# Designing a minibinder against a bacterial protein-tyrosine-phosphatase

The target is a protein-tyrosine-phosphatase from Gammaproteobacteria, possibly a single domain of it. The site combines several loops with neighbouring helices, and the binder, 67 residues long, meets it with two helices and their connecting loop. All structures and outcomes here are computational predictions, and none has been measured in an experiment.

Target sequence: MRLPFTRFLVVCTGNICRSPMGEAYLRDRLGAGGEFLIGSAGTGALVGYPADDHAITAMQEKGLDISAHRAQQLTLALARNYDLLLVMDDGHREWIEKNHPVLRGRLYRFGHWLDAEVVDPVGQPLEAFREARDLIERSADAWAQRLLSH

Starting binder: DEEELHDISYQISAYERQVRRGKVNTPMRKRAMKDSLRALRRRLRARGDPRSRRLIRRIEALLRALR

Predicted starting complex, target first:
Amino acid sequence: MRLPFTRFLVVCTGNICRSPMGEAYLRDRLGAGGEFLIGSAGTGALVGYPADDHAITAMQEKGLDISAHRAQQLTLALARNYDLLLVMDDGHREWIEKNHPVLRGRLYRFGHWLDAEVVDPVGQPLEAFREARDLIERSADAWAQRLLSH
Amino acid sequence: DEEELHDISYQISAYERQVRRGKVNTPMRKRAMKDSLRALRRRLRARGDPRSRRLIRRIEALLRALR
């Protein structure tokens, strides 16, 4: 059975490390056909700033360019454009449910299908970003498999 | 409107949490958060209501902590 959702907002805290990588992988896997709307935001975003240099490097190693990303703040107005918000861990889910209760029911972990959380690599060496990237890639593959099957 | 002030309040709360947890630990992150806070302060000053003034006081405390 194919999931009916087409609009996804990937969410972490700052919108510079994990969620830009998640946005890029999910967009790449769902294709350029215009059927899907993919974005990202932060619960406390570093608004207007690019992705972390390590995140940019880690994604370049996989042939994906996120250098144009600019962080944006999660607001209710933004969230209305999306069917689901894909958060990096249960801490993000709990924070959003507490502070924006109307979003309850639309929150899933990005790693939902793998029963996984994406650990925050902020402040750590490039290898931590590679580990987060690899889990994000597998998670995006699992979402795409359920969104595109049959 | 009231939804906008709720969104701004939650953004400020998320910044307060990041500062308390030591997550604003590089000059770039400090600069980025200060830029966001100043932009929020400008928006709130344009409103002039008491709730906006309370949020401005929280922003100013954060800006002092980020000096």

Binder helix 1 runs past target residues Q73, L76 and W95, the loop lies near target D120, and helix 2 covers target L46 and Y49. Each mutant is made from the best binder so far, called the reference, and compared with it.

## Helix 1

Problem: How does the binder fare with Y10E and A14Y in helix 1?

Solution: It ranks far worse, and the model cannot place it reliably. In the reference, binder Y10 rests against target N99 and H100, hydrogen bonding to the N99 backbone, while binder A14 sits against target W95. Burying a charge or crowding the tryptophan could each be costly, but their effects cannot be separated here.

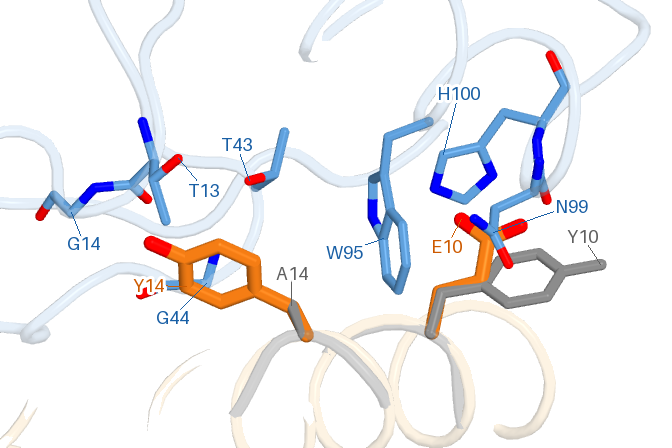
Y10E and A14Y overlaid on the reference pose near target W95, N99 and H100, with old side chains gray, new ones orange and target residues blue. Throughout, dashed lines are the polar contacts of just the one model drawn; the text counts only contacts that most of the models share.

Problem: What happens with E3D and Q11I, also in helix 1?

Solution: Computed binding goes down sharply, and the pose is too uncertain to read. Binder E3 normally touches target L76 and forms a salt bridge with target R80, and binder Q11 lies against target Q73. Aspartate may be too short for that bridge, or isoleucine may suit the polar neighbour poorly.

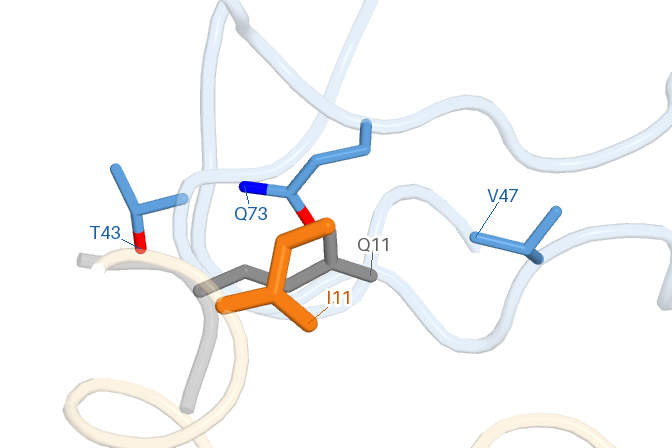
Q11I with target T43, V47 and Q73.

## Helix 2 and the connecting loop

Problem: Does R31K in helix 2 make a difference?

Solution: It is predicted to be harmless. The arginine only grazes target Y49, whereas the lysine hydrogen bonds to it. An exposed hydrogen bond competes with water, which may explain why this one earns nothing. The starting binder remains the reference.

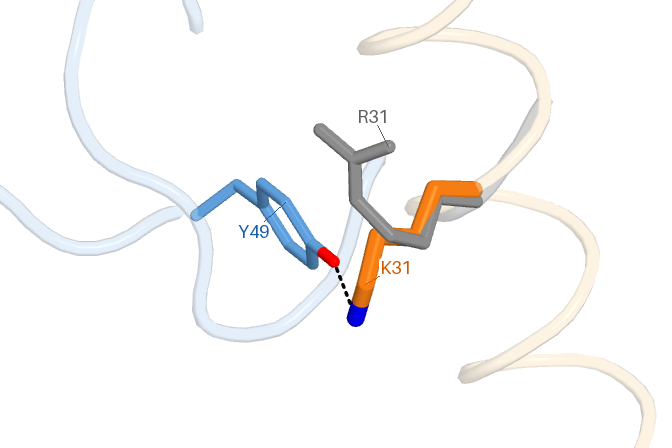
R31K beside target Y49.

Problem: What do R29F and S36L do to helix 2?

Solution: The pair is predicted to be very harmful. Phenylalanine keeps the arginine's contacts with target L46 and V122. Leucine lies against target L46, V47 and Y49 but cannot make the serine's hydrogen bond to the V47 backbone. Binder D7 also loses its bond to the target L76 backbone, and binder M28 leaves target Y49, suggesting that the whole binder shifts.

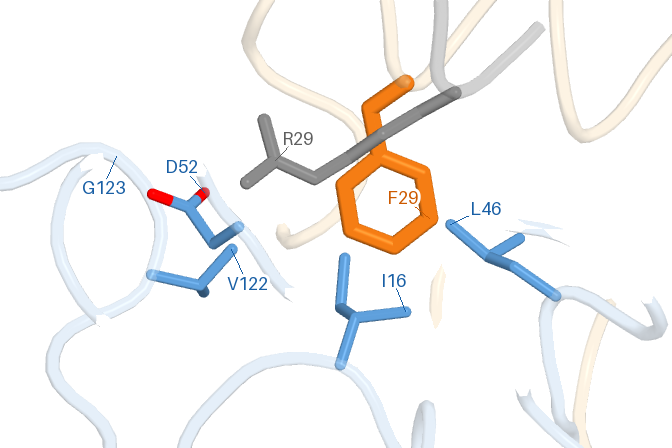
R29F with target I16, L46 and V122.

Problem: How does K23R in the loop fare together with R29Y in helix 2?

Solution: This mutant ranks better and becomes the reference, carrying both mutations forward. Binder R23 preserves the lysine's salt bridge with target D120. Binder Y29 keeps the contacts with target L46 and V122 and also reaches target I16. An aromatic ring plausibly suits this hydrophobic patch, though the gain belongs to the pair.

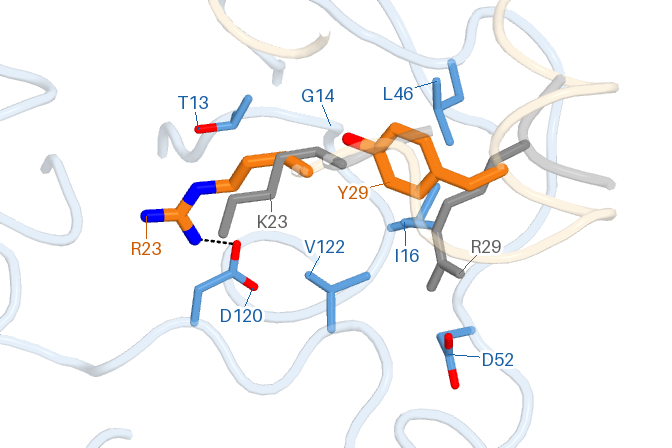
R29Y and K23R with target I16, L46, D120 and V122.

## Along the face toward the target's L76, W95 and V122

Problem: What is the effect of D7Y in helix 1?

Solution: Computed binding drops steeply. The aspartate touches target T75 and hydrogen bonds to the target L76 backbone, while tyrosine keeps only the T75 contact. Binder E3 loses both target L76 and R80, and binder M28 moves from target Y49 to I16. A short carboxylate is well suited to accepting a backbone hydrogen bond, and the bulky ring seems to dislodge this end of the helix.

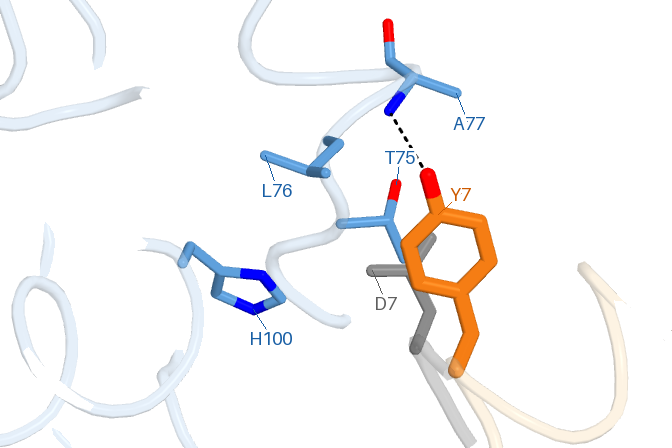
D7Y beside target T75, L76 and A77.

Problem: How do S13G in helix 1 and Y29F in helix 2 compare with the reference?

Solution: Together they rank worse. Glycine gives up most of the serine's contact with target W95 and is also a poor helix former. Phenylalanine still meets target L46 and V122 but falls short of I16. Either loss could matter, and a new hydrogen bond from binder D7 to target H100 does not compensate.

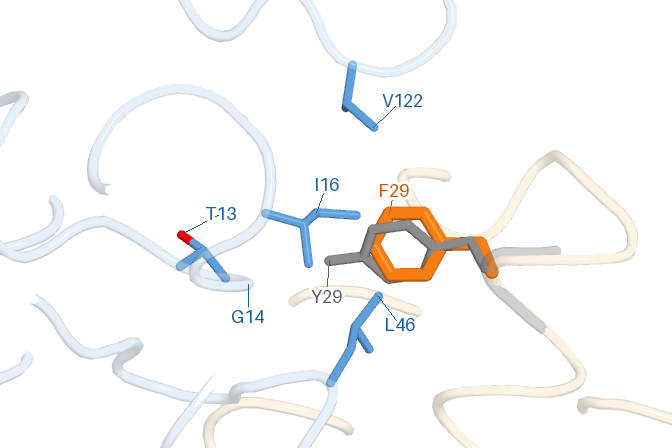
Y29F with target I16, L46 and V122.

Problem: What follows from N25H in the loop?

Solution: The ranking is essentially unchanged, so the reference keeps N25. Asparagine and histidine both merely brush target V122 and G123, as expected of a position on the rim of the interface.

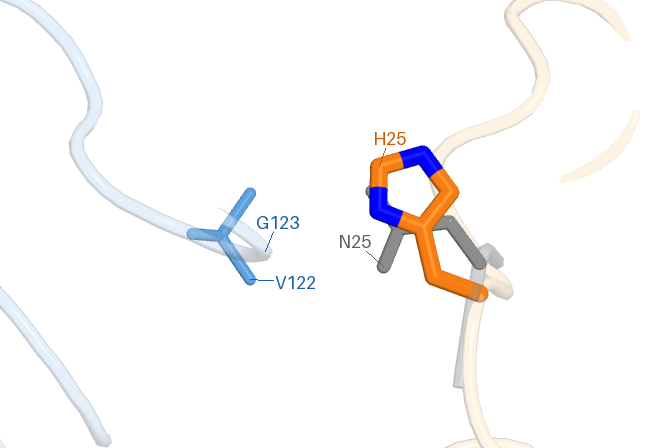
N25H near target V122 and G123.

Problem: What do S13V and Y15N do in helix 1?

Solution: The mutant ranks much worse. Valine maintains the serine's contact with target W95. Asparagine hardly reaches target G44, whereas binder Y15 covers target G44 and A45 and hydrogen bonds to the A45 backbone. Binder Q18 and S36 also lose their bonds to the backbones of target G44 and V47, although binder Q11 and S36 gain bonds to that of A45. Losing the tyrosine probably disturbs this network, but valine may contribute.

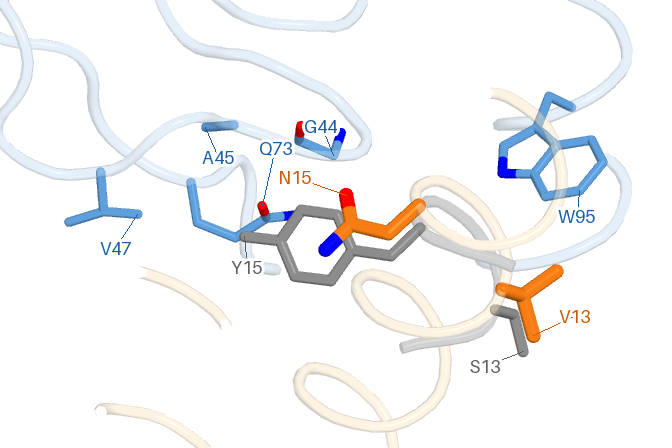
Y15N and S13V with target G44, A45, V47 and W95.

Problem: How does helix 1 respond to D7F with A14S?

Solution: The combination is predicted to be strongly harmful. Phenylalanine touches target T75, L76 and H100 but lacks the aspartate's backbone hydrogen bond. Serine stays against target W95 and adds a bond to the target G44 backbone. Meanwhile, binder E3 slips off target L76, and binder Y15 no longer packs against target A45. The result echoes D7Y, although A14S may share the blame.

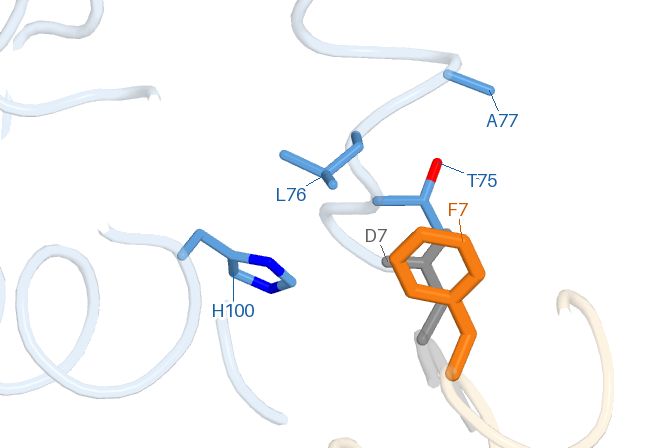
D7F with target T75, L76 and H100.

Problem: What does Y10V do on its own in helix 1?

Solution: It is predicted to be helpful, and V10 joins R23 and Y29 in the new reference. Valine meets target N99 and H100 just as tyrosine does, so the contacts do not explain the gain. A compact nonpolar side chain may simply fit more comfortably.

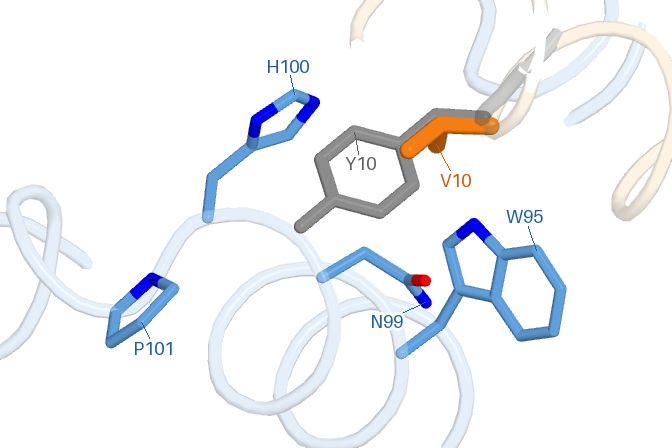
Y10V among target W95, N99 and H100.

## Around the target's loops and W95

Problem: How does N25V in the binder's loop fare?

Solution: Computed binding holds steady, and the mutation is not kept. Valine settles against target V122, which the asparagine only skims. Like N25H, this suggests that the position contributes little.

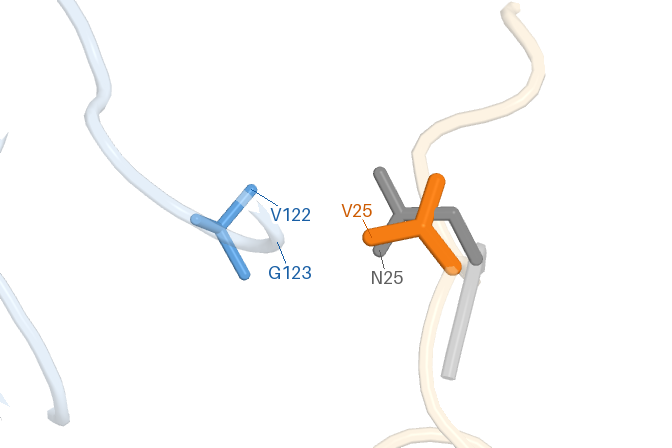
N25V near target V122 and G123.

Problem: What is the outcome of A32G in helix 2?

Solution: The mutation is predicted to be harmless, and the reference stands. Without the alanine's methyl group, contact with target L46 and Y49 nearly vanishes. However, binder M28 gains target I16 and binder S36 bonds to the target A45 backbone, which may offset the loss.

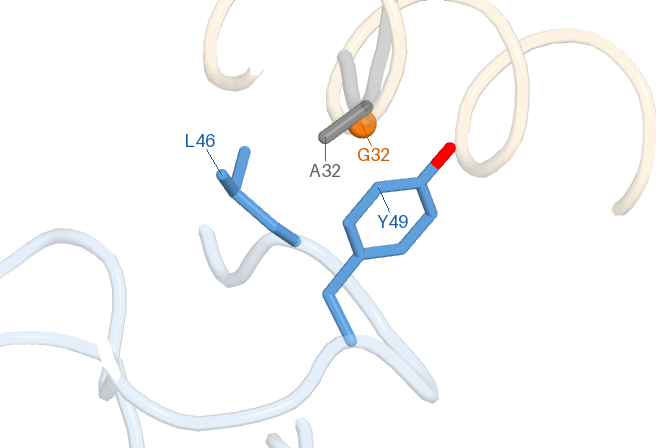
A32G beside target L46 and Y49.

Problem: What happens when Y15G in helix 1 accompanies S36Y in helix 2?

Solution: The mutant ranks far worse, with no dependable pose. In the reference, binder Y15 and S36 hydrogen bond to the backbone of one target loop, at A45 and V47 respectively. Glycine removes the first side chain and tyrosine greatly enlarges the second, so both holds on that loop may be disrupted.

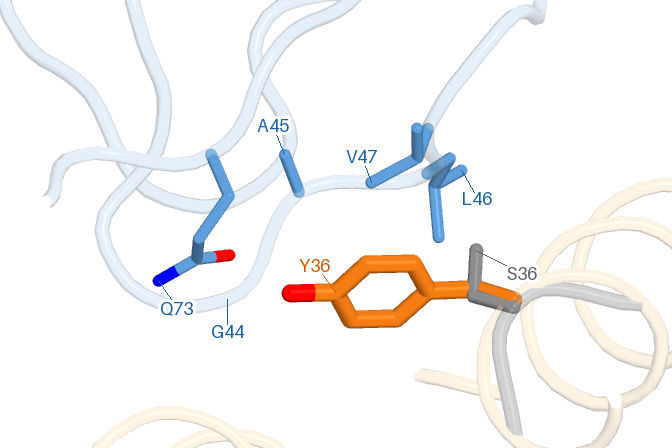
S36Y overlaid on the reference pose near target A45, L46 and V47.

Problem: How do R23H in the loop and R31Q in helix 2 fare together?

Solution: They rank about level with the reference and are not adopted. Binder R23 lies against target T13 and V122 and forms a salt bridge with D120, but it also sits near the positive charge of target R18. Histidine only grazes T13 and D120, so lost attraction and relieved repulsion may cancel. Binder Q31 stays as marginal to target Y49 as the arginine, and binder Q18 gains packing against target G44.

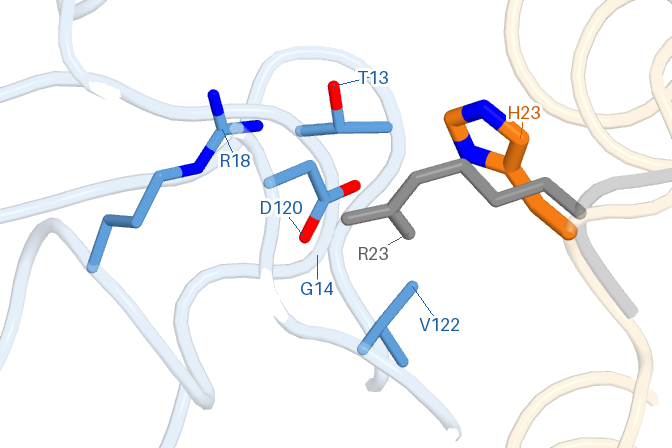
R23H with target T13, R18, D120 and V122.

Problem: What do V10N and A14E do in helix 1?

Solution: Computed binding goes down. Asparagine trades packing against target H100 for W95 and hydrogen bonds to the target N99 backbone. Glutamate extends beyond the alanine's W95 contact to target T43 and G44, bonding to T43 and W95. Binder D7 gains a bond to target H100, yet binder S13 and R17 both lose W95. The new polar contacts apparently fail to repay the lost packing and the cost of shedding water.

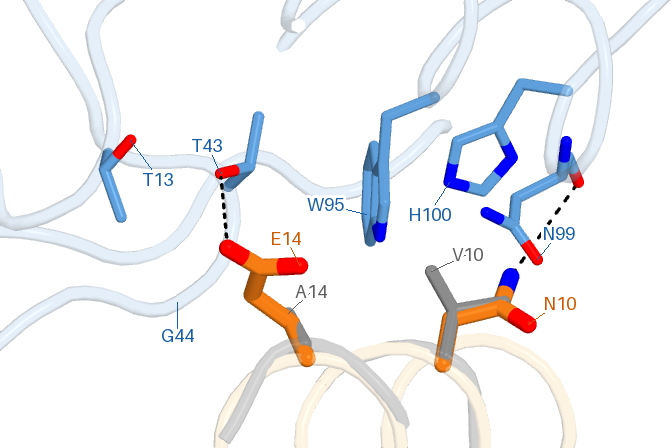
A14E and V10N with target T43, G44, W95 and N99.

## The whole interface

The best design carries Y10V, K23R and R29Y. It ranks far better than the start, and its predicted interface is confident.

Final binder: DEEELHDISVQISAYERQVRRGRVNTPMYKRAMKDSLRALRRRLRARGDPRSRRLIRRIEALLRALR

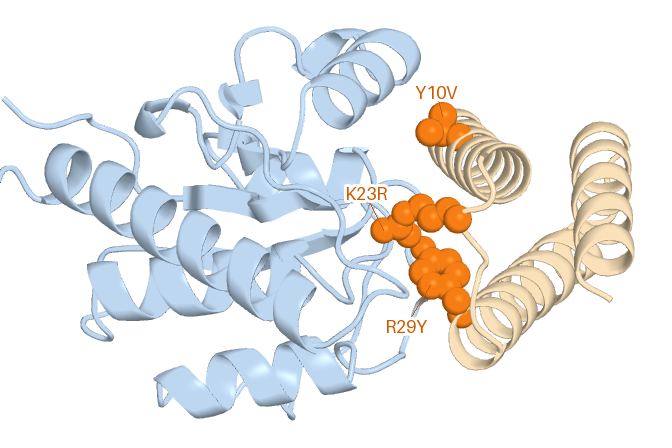
The final complex, with the target pale blue, the binder pale orange and side chains that differ from the start shown as orange spheres.

The predictions favor a short hydrogen bond acceptor at binder position 7, where aspartate meets the target L76 backbone, and a compact nonpolar residue such as valine at position 10, against target N99 and H100. Both preferences rest on single mutations.

Evidence from paired mutations is less certain. It favors tyrosine at binder position 29 on the target's I16, L46 and V122 patch, and Y15 and S36 as hydrogen bond partners for the backbone of the target's G44 to V47 loop. It also supports keeping small binder residues S13 and A14 against target W95, binder E3 at target R80, and binder Q11 at target Q73. Binder positions 23, 25, 31 and 32 appear more tolerant.

The models argue against aromatic rings at binder position 7 and, less firmly, against bulk at 14 or 36 and shrinking Y15. Extra contacts are no guarantee of better predicted binding, particularly when they displace the packing and backbone hydrogen bonds already in place.